Interviewer: What surface of the target does this binder cover?

Designer: A largely helical face of MarA, the multiple antibiotic resistance protein, where hydrophobic patches lie among charged side chains. The binder is a nanobody. All structures and outcomes here come from computation, not experiment.

Interviewer: The target sequence is: MAAAGPVAADARHVLADLLYWVDERLHEPLTAPDLARRANMSTRNLTRRFTATTGVTPLRWLHTRRIHRARELLETTDDSIELIASRTGMGTAATLRRHFHRALGVPPDTYRRTFRNPVP

The starting nanobody is: EVQLVESGGGVVQPGGSLRLSCAASGFAIIFFYMSWVRQAPGKGPEWVSSISPGRGRTYYADSVKGRFTISRDNSKNTLYLQMNSLRPEDTALYYCAREDLLNFRLDYKSSQGTLVTVSS

The predicted pose of the binder on its target:
Amino acid sequence: MAAAGPVAADARHVLADLLYWVDERLHEPLTAPDLARRANMSTRNLTRRFTATTGVTPLRWLHTRRIHRARELLETTDDSIELIASRTGMGTAATLRRHFHRALGVPPDTYRRTFRNPVP
Amino acid sequence: EVQLVESGGGVVQPGGSLRLSCAASGFAIIFFYMSWVRQAPGKGPEWVSSISPGRGRTYYADSVKGRFTISRDNSKNTLYLQMNSLRPEDTALYYCAREDLLNFRLDYKSSQGTLVTVSS
């Protein structure tokens, strides 16, 4: 990290700041222009740098973070699927169920039950 | 080229402590869920601990809660696992893993891992 060239280090710091900012706002309807504005870049430049750093576009990464947050809430809270969908920016329970199942291979209710199910 | 190199394993008595390190290269660990996975002889892989992108929220398997601490140093691009109060059942080959942002699976088979043996 510190040994990387100045341009690479600058990109990592800006993108890390964006990551922190996004994590506090997953419930909001964030768009690529919103992310680019926060990073003080054009949308094209943000996408190029983000893809180089992470292998995915900023919006794909945002979707991934929403799934991550839903997984965390399923593991650590008793929140309803409806509340989790709202807290993660998925909107509805149906949308969360669809995206979560596509990403993780199991429904959210099943994930929570299996995560908490004791292994004899 | 993505590489993960584990170190810090060894032989310790029950109740002892070890600190594992995982030096990452080819990507910035702050953008990924990073995990420790272990595999005891003759058994399948077992998830141990994870740290989330960004703020670094931490997660632990029930079997290690209160005894193990996952952390990272973003400036050194290195993941750590502090293991205290070690038990014979903690004996395993320990791998660090990066979560794939597209399929949400852990990738840990690209390295040799580091062996931890807890024996009285």

Numbering runs sequentially along each chain, not by an antibody scheme, and each candidate is compared with the parent sequence, the best design so far. The first swap is Y33A. The binder's Tyr33 rests against target His68 and hydrogen-bonds to Glu72. Does alanine make a better or a worse binder?

Designer: A far worse one, by prediction. No reliable bound arrangement emerges, possibly because a methyl group can replace neither the ring nor its hydroxyl.

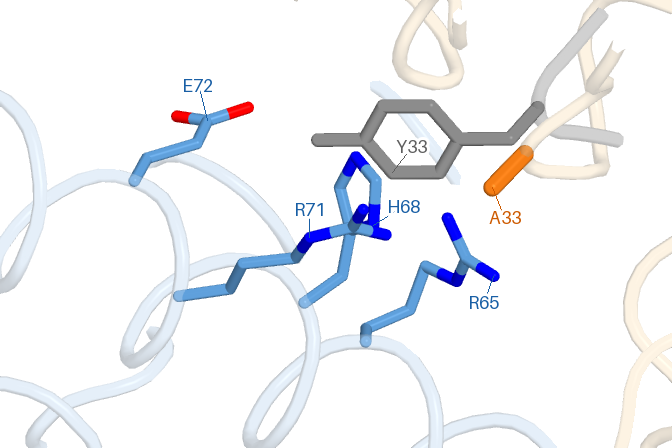
Y33A is shown with the old side chain gray, the new one orange and target residues, including His68 and Glu72, blue. The close-ups each come from a single predicted structure, whose polar contacts are dashed; only those that persist from model to model count as bonds in the text.

Interviewer: The binder's Ala28 only grazes target Arg12. Does A28W strengthen its hold?

Designer: Yes, predicted binding strengthens, and the swap enters the parent sequence. Trp28 lies against Arg12, where its broad ring probably offers the long arginine side chain a surface that alanine cannot.

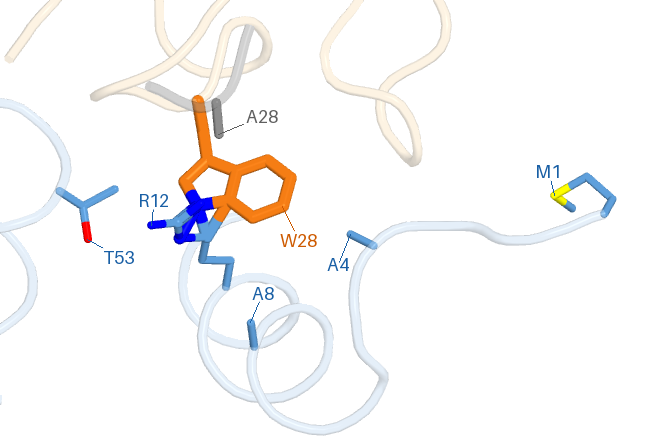
A28W is shown with target Ala8, Arg12 and Thr53.

Interviewer: The binder's Phe31 touches target Leu15, Leu19, Thr53 and Thr54. Should the F31I candidate bind worse than the parent sequence?

Designer: Yes, it is expected to bind worse. Ile31 keeps only Thr54, suggesting that the shorter side chain cannot reach the leucines. Elsewhere, binder Leu101 gains contact with target Thr64, while binder Arg57 loses a salt bridge to target Glu72.

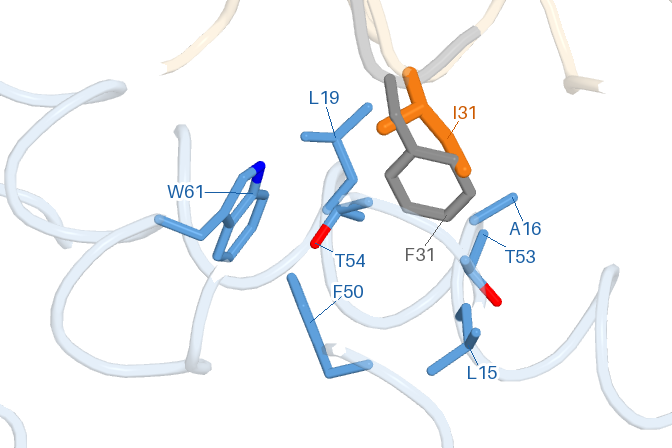
F31I is shown among target Leu15, Leu19, Thr53 and Thr54.

Interviewer: The next candidate pairs Y33M with F104S. Binder Tyr33 contacts target His68, and binder Phe104 sits among target Thr64, Ile67, His68, Ala103 and Leu104. Is this an improvement?

Designer: No, a large predicted regression, with no dependable placement on the target. Removing both rings plausibly strips away much of the packing, but this candidate cannot apportion the damage.

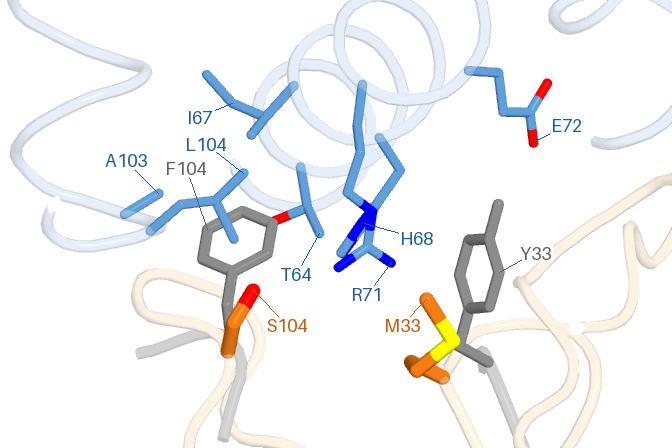
F104S and Y33M are shown with target Ile67, His68, Glu72 and Leu104.

Interviewer: Now take Y33I with G54A. Binder Tyr33 leans on target His68, while binder Gly54 just brushes target Leu19 and Tyr20. Better binder or worse?

Designer: Much worse, as modelled. Ile33 still touches His68, and Ala54 meets Leu19 and makes a backbone hydrogen bond to Tyr20. However, binder Glu99 loses its salt bridge to target Arg71, and binder Leu102 leaves target Arg60. The pair may shift how the nanobody sits, though neither swap is tested alone.

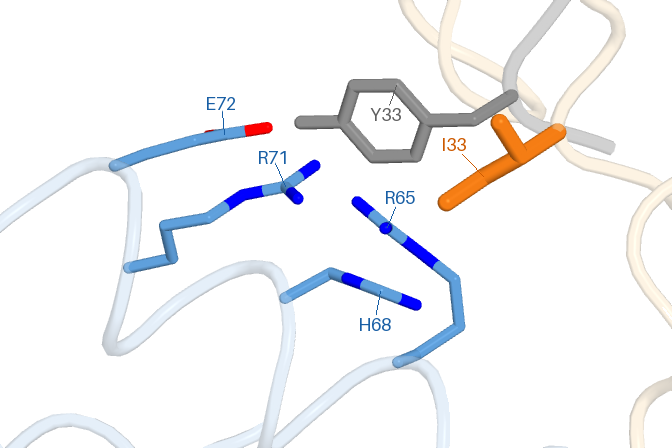
Y33I is shown near target His68, Arg71 and Glu72.

Interviewer: Binder Arg55 lies against target Tyr20 and forms a salt bridge with Glu24, while binder Asp107 has no lasting target contact. Do R55F and D107T together strengthen binding?

Designer: Yes, computed binding is stronger, and both are carried forward. Phe55 spreads over target Tyr20, Asp23 and Glu24, Thr107 finds no regular partner, and binder Tyr33 gains packing against target Glu72. The new ring's coverage may outweigh the lost salt bridge, but neither swap can be credited separately.

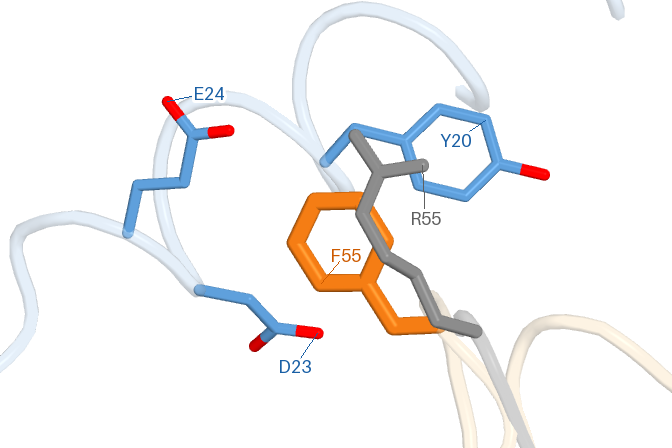
R55F is shown beside target Tyr20, Asp23 and Glu24.

Interviewer: Binder Trp28 now touches target Arg12 and Thr53, and binder Tyr33 contacts target His68 and Glu72, hydrogen-bonding to the latter. Should W28A with Y33R bind worse than the parent sequence?

Designer: Yes, far worse in the prediction. Ala28 hardly reaches Arg12. Arg33 forms a salt bridge with target Glu75 but sits near target Arg71, which is also positive. Repulsion and lost aromatic packing could both contribute.

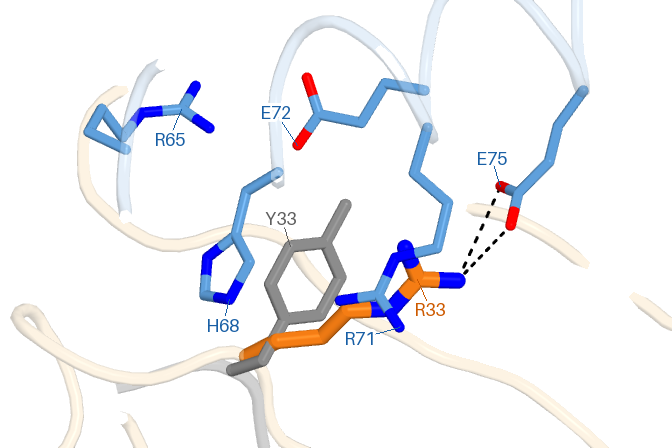
Y33R is shown with target His68, Arg71, Glu72 and Glu75.

Interviewer: The binder's Pro53 rests on target Arg65. Is P53Y an improvement?

Designer: No, modelled binding falls sharply. Tyr53 reaches target Leu19, Asp23 and Trp61, but binder Tyr33 loses its hydrogen bond to target Glu72, binder Trp28 leaves target Thr53, and binder Ile30 moves from target Tyr20 to Ala16. The bulky ring seems to push the nanobody out of position.

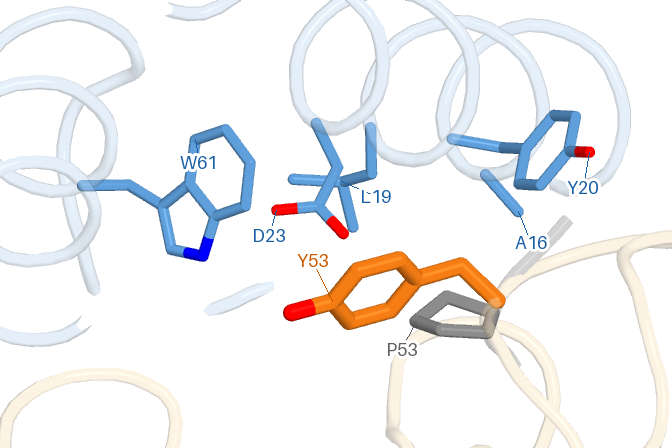
P53Y is shown near target Leu19, Asp23 and Trp61, with the old binder laid onto the new pose.

Interviewer: The binder's Ile30 contacts target Tyr20. Does I30W give a better or a worse binder?

Designer: A far worse one is predicted. Trp30 lies against target Arg12 and Ala16 instead, while binder Phe31 loses target Leu19 and binder Leu101 loses target Trp61. Making room for tryptophan probably disturbs the existing hydrophobic fit.

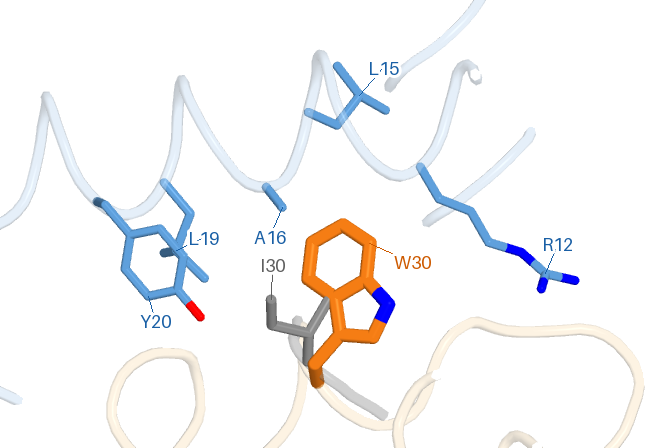
I30W is shown with target Arg12, Ala16, Leu19 and Tyr20.

Interviewer: Y33D replaces the binder tyrosine that contacts target His68 and hydrogen-bonds to Glu72. Does it tighten the hold?

Designer: No, predicted binding gets much weaker. Asp33 forms a salt bridge with target Arg65 and both touches and hydrogen-bonds to His68, but loses Glu72. A short acid is presumably a poor substitute for tyrosine beside that glutamate, despite its new partners.

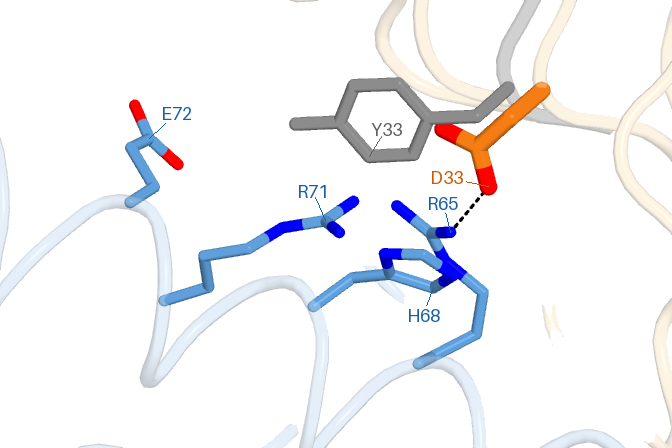
Y33D is shown among target Arg65, His68 and Glu72.

Interviewer: The binder's Leu101 nestles against target Val56 and Trp61, with a backbone hydrogen bond to Thr64. Should L101F bind worse than the parent sequence?

Designer: Yes, it is computed to bind far worse. Phe101 keeps those interactions and adds packing against target Thr64 and His68, so the contacts do not explain the result. The ring may simply be too bulky here.

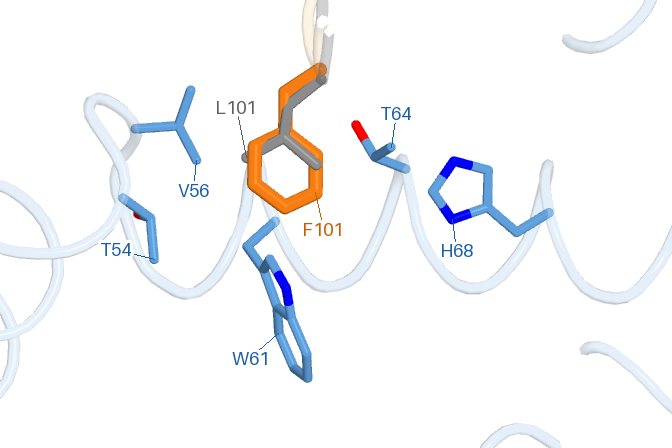
L101F is shown with target Val56, Trp61, Thr64 and His68.

Interviewer: The binder's Tyr59 touches target Glu72 and hydrogen-bonds to it. Does Y59N improve binding?

Designer: Yes, it is a predicted improvement and joins the parent sequence. Asn59 hydrogen-bonds to target Glu75 instead. Binder Phe31 gains target Ala16, while binder Trp28 loses target Thr53. A smaller side chain may let the nanobody settle more comfortably.

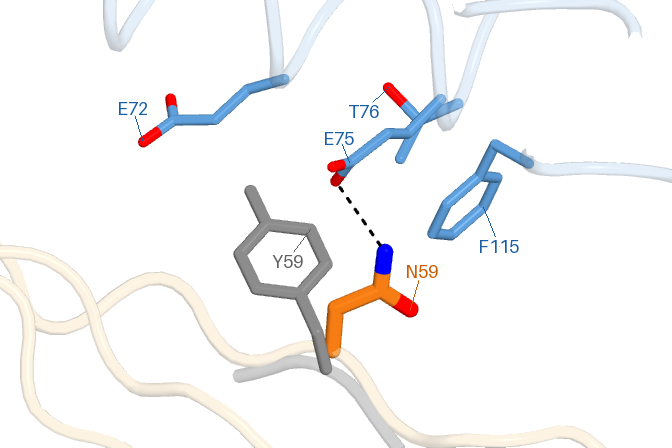
Y59N is shown near target Glu72, Glu75 and Phe115.

Interviewer: N59I then replaces that asparagine, the hydrogen-bond partner of target Glu75. Better or worse?

Designer: Neither; predicted binding stays comparable, and the parent sequence keeps Asn59. Ile59 rests against target Glu75 and Phe115. The hydrogen bond therefore looks replaceable, and being smaller than tyrosine may be what both residues offer.

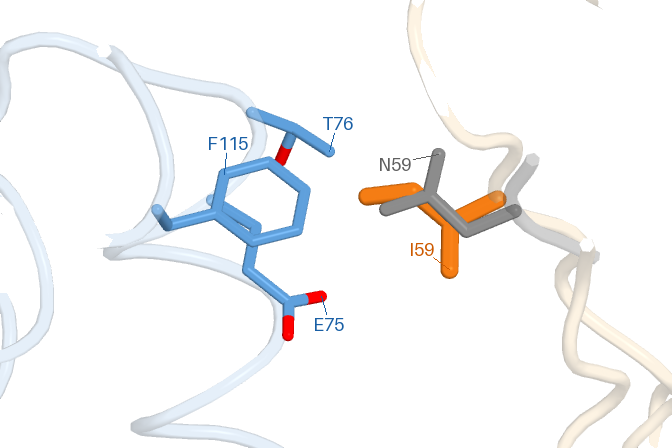
N59I is shown beside target Glu75, Thr76 and Phe115.

Interviewer: The binder's Phe104 is surrounded by target Thr64, Ile67, His68, Ala103 and Leu104. Does F104R strengthen binding?

Designer: No, it becomes far weaker in the model. Arg104 only skims Ala103, and binder Leu101 loses its backbone hydrogen bond to Thr64 as other contacts rearrange. This mostly nonpolar patch probably cannot compensate for burying a charge.

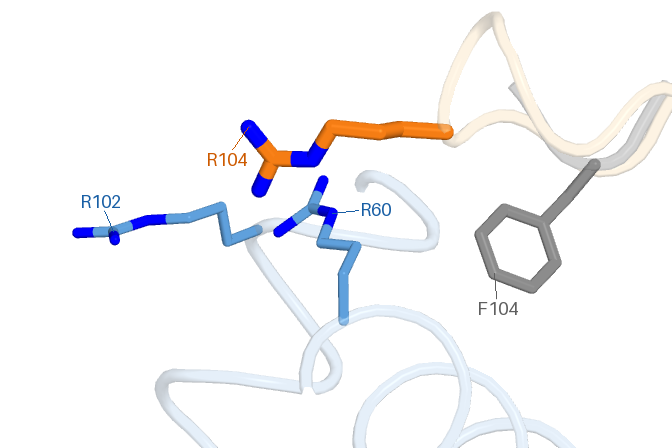
F104R is shown with target Arg60 and Arg102, the old binder superimposed on the new pose.

Interviewer: The binder's Phe31 now spans target Leu15, Ala16, Leu19, Thr53 and Thr54. Should F31P bind worse than the parent sequence?

Designer: Yes, the expected loss is large. Of those partners Pro31 retains only Thr54, though it adds a backbone hydrogen bond to target Trp61. Binder Trp28 and Ile30 pick up contacts, apparently without making up for the missing ring.

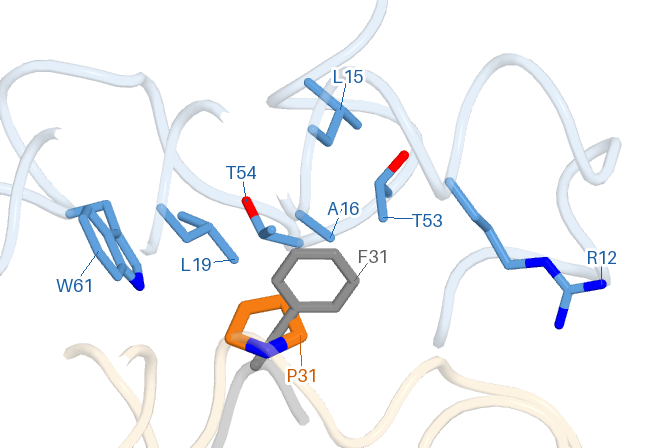
F31P is shown among target Leu15, Leu19, Thr54 and Trp61.

Interviewer: The binder's Leu102 lies against target Val56 and Arg60. Is L102P an improvement?

Designer: No, a predicted regression. Pro102 makes no sustained target contact. Its neighbour Leu101 leaves target Thr54 and trades its backbone hydrogen bond to target Thr64 for packing. Proline likely both removes a useful side chain and reshapes the loop.

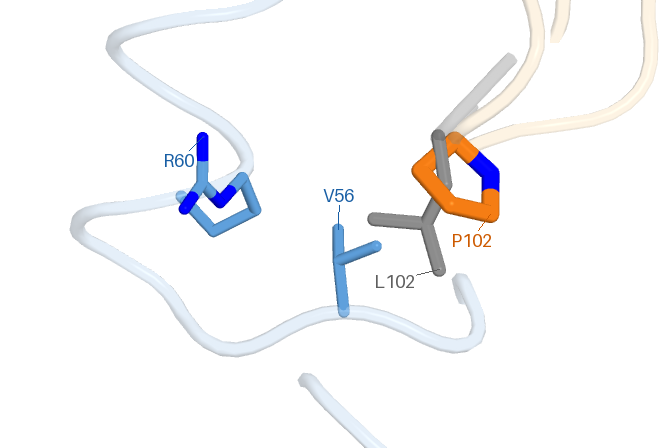
L102P is shown with target Val56 and Arg60.

Interviewer: W28A and Y33R come up again, now alongside binder Asn59. Trp28 touches target Arg12, while Tyr33 contacts target His68 and Glu72 and keeps its hydrogen bond. Better or worse in this setting?

Designer: Far worse again, by prediction. Ala28 does touch Arg12, but Arg33 lies against target Arg71 with no salt bridge to Glu75. Like charges and lost rings remain plausible causes, which the paired swaps cannot separate.

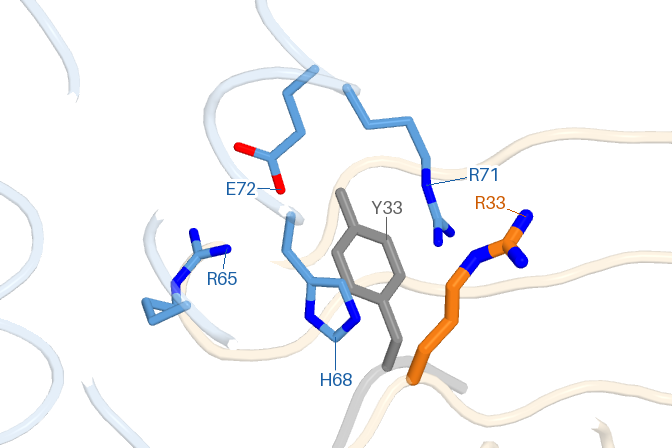
Y33R is shown near target Arg65, His68, Arg71 and Glu72.

Interviewer: Which design comes out best overall?

Designer: The one carrying A28W, R55F, Y59N and D107T. It is predicted to bind far better than the starting nanobody, with a confidently modelled interface.

Its sequence is: EVQLVESGGGVVQPGGSLRLSCAASGFWIIFFYMSWVRQAPGKGPEWVSSISPGFGRTNYADSVKGRFTISRDNSKNTLYLQMNSLRPEDTALYYCAREDLLNFRLTYKSSQGTLVTVSS

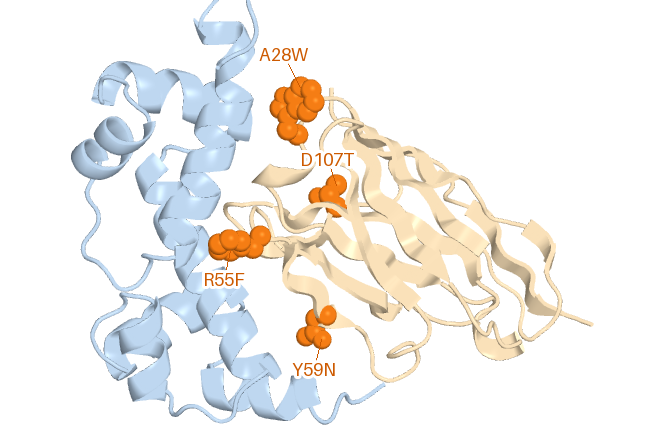
The whole final complex is shown with the target pale blue, the binder pale orange and the side chains that differ from the start as orange spheres.

Interviewer: So what does this target want from a binder?

Designer: The predictions favor aromatic anchors: binder Phe31 on the patch around target Leu15 and Leu19, binder Tyr33 against target His68 and Glu72, and binder Phe104 among target Ile67, Ala103 and Leu104. They also favor leucines at binder positions 101 and 102, beside target Val56. The best design holds salt bridges from binder Glu99 and Arg57 to target Arg71 and Glu72 respectively, although no swap tests them directly.

Around that core, predicted binding benefits from tryptophan at binder position 28, facing target Arg12, and from a medium-sized residue, polar or not, at position 59 near target Glu75. Phenylalanine at binder position 55, against target Tyr20, is favored at least in company with D107T.

The predictions argue against replacing the anchors, especially with charged residues at binder positions 33 or 104, against proline at 31 or 102, and against large rings at 30, 53 or 101. New contacts offer little when they come at the expense of the existing fit.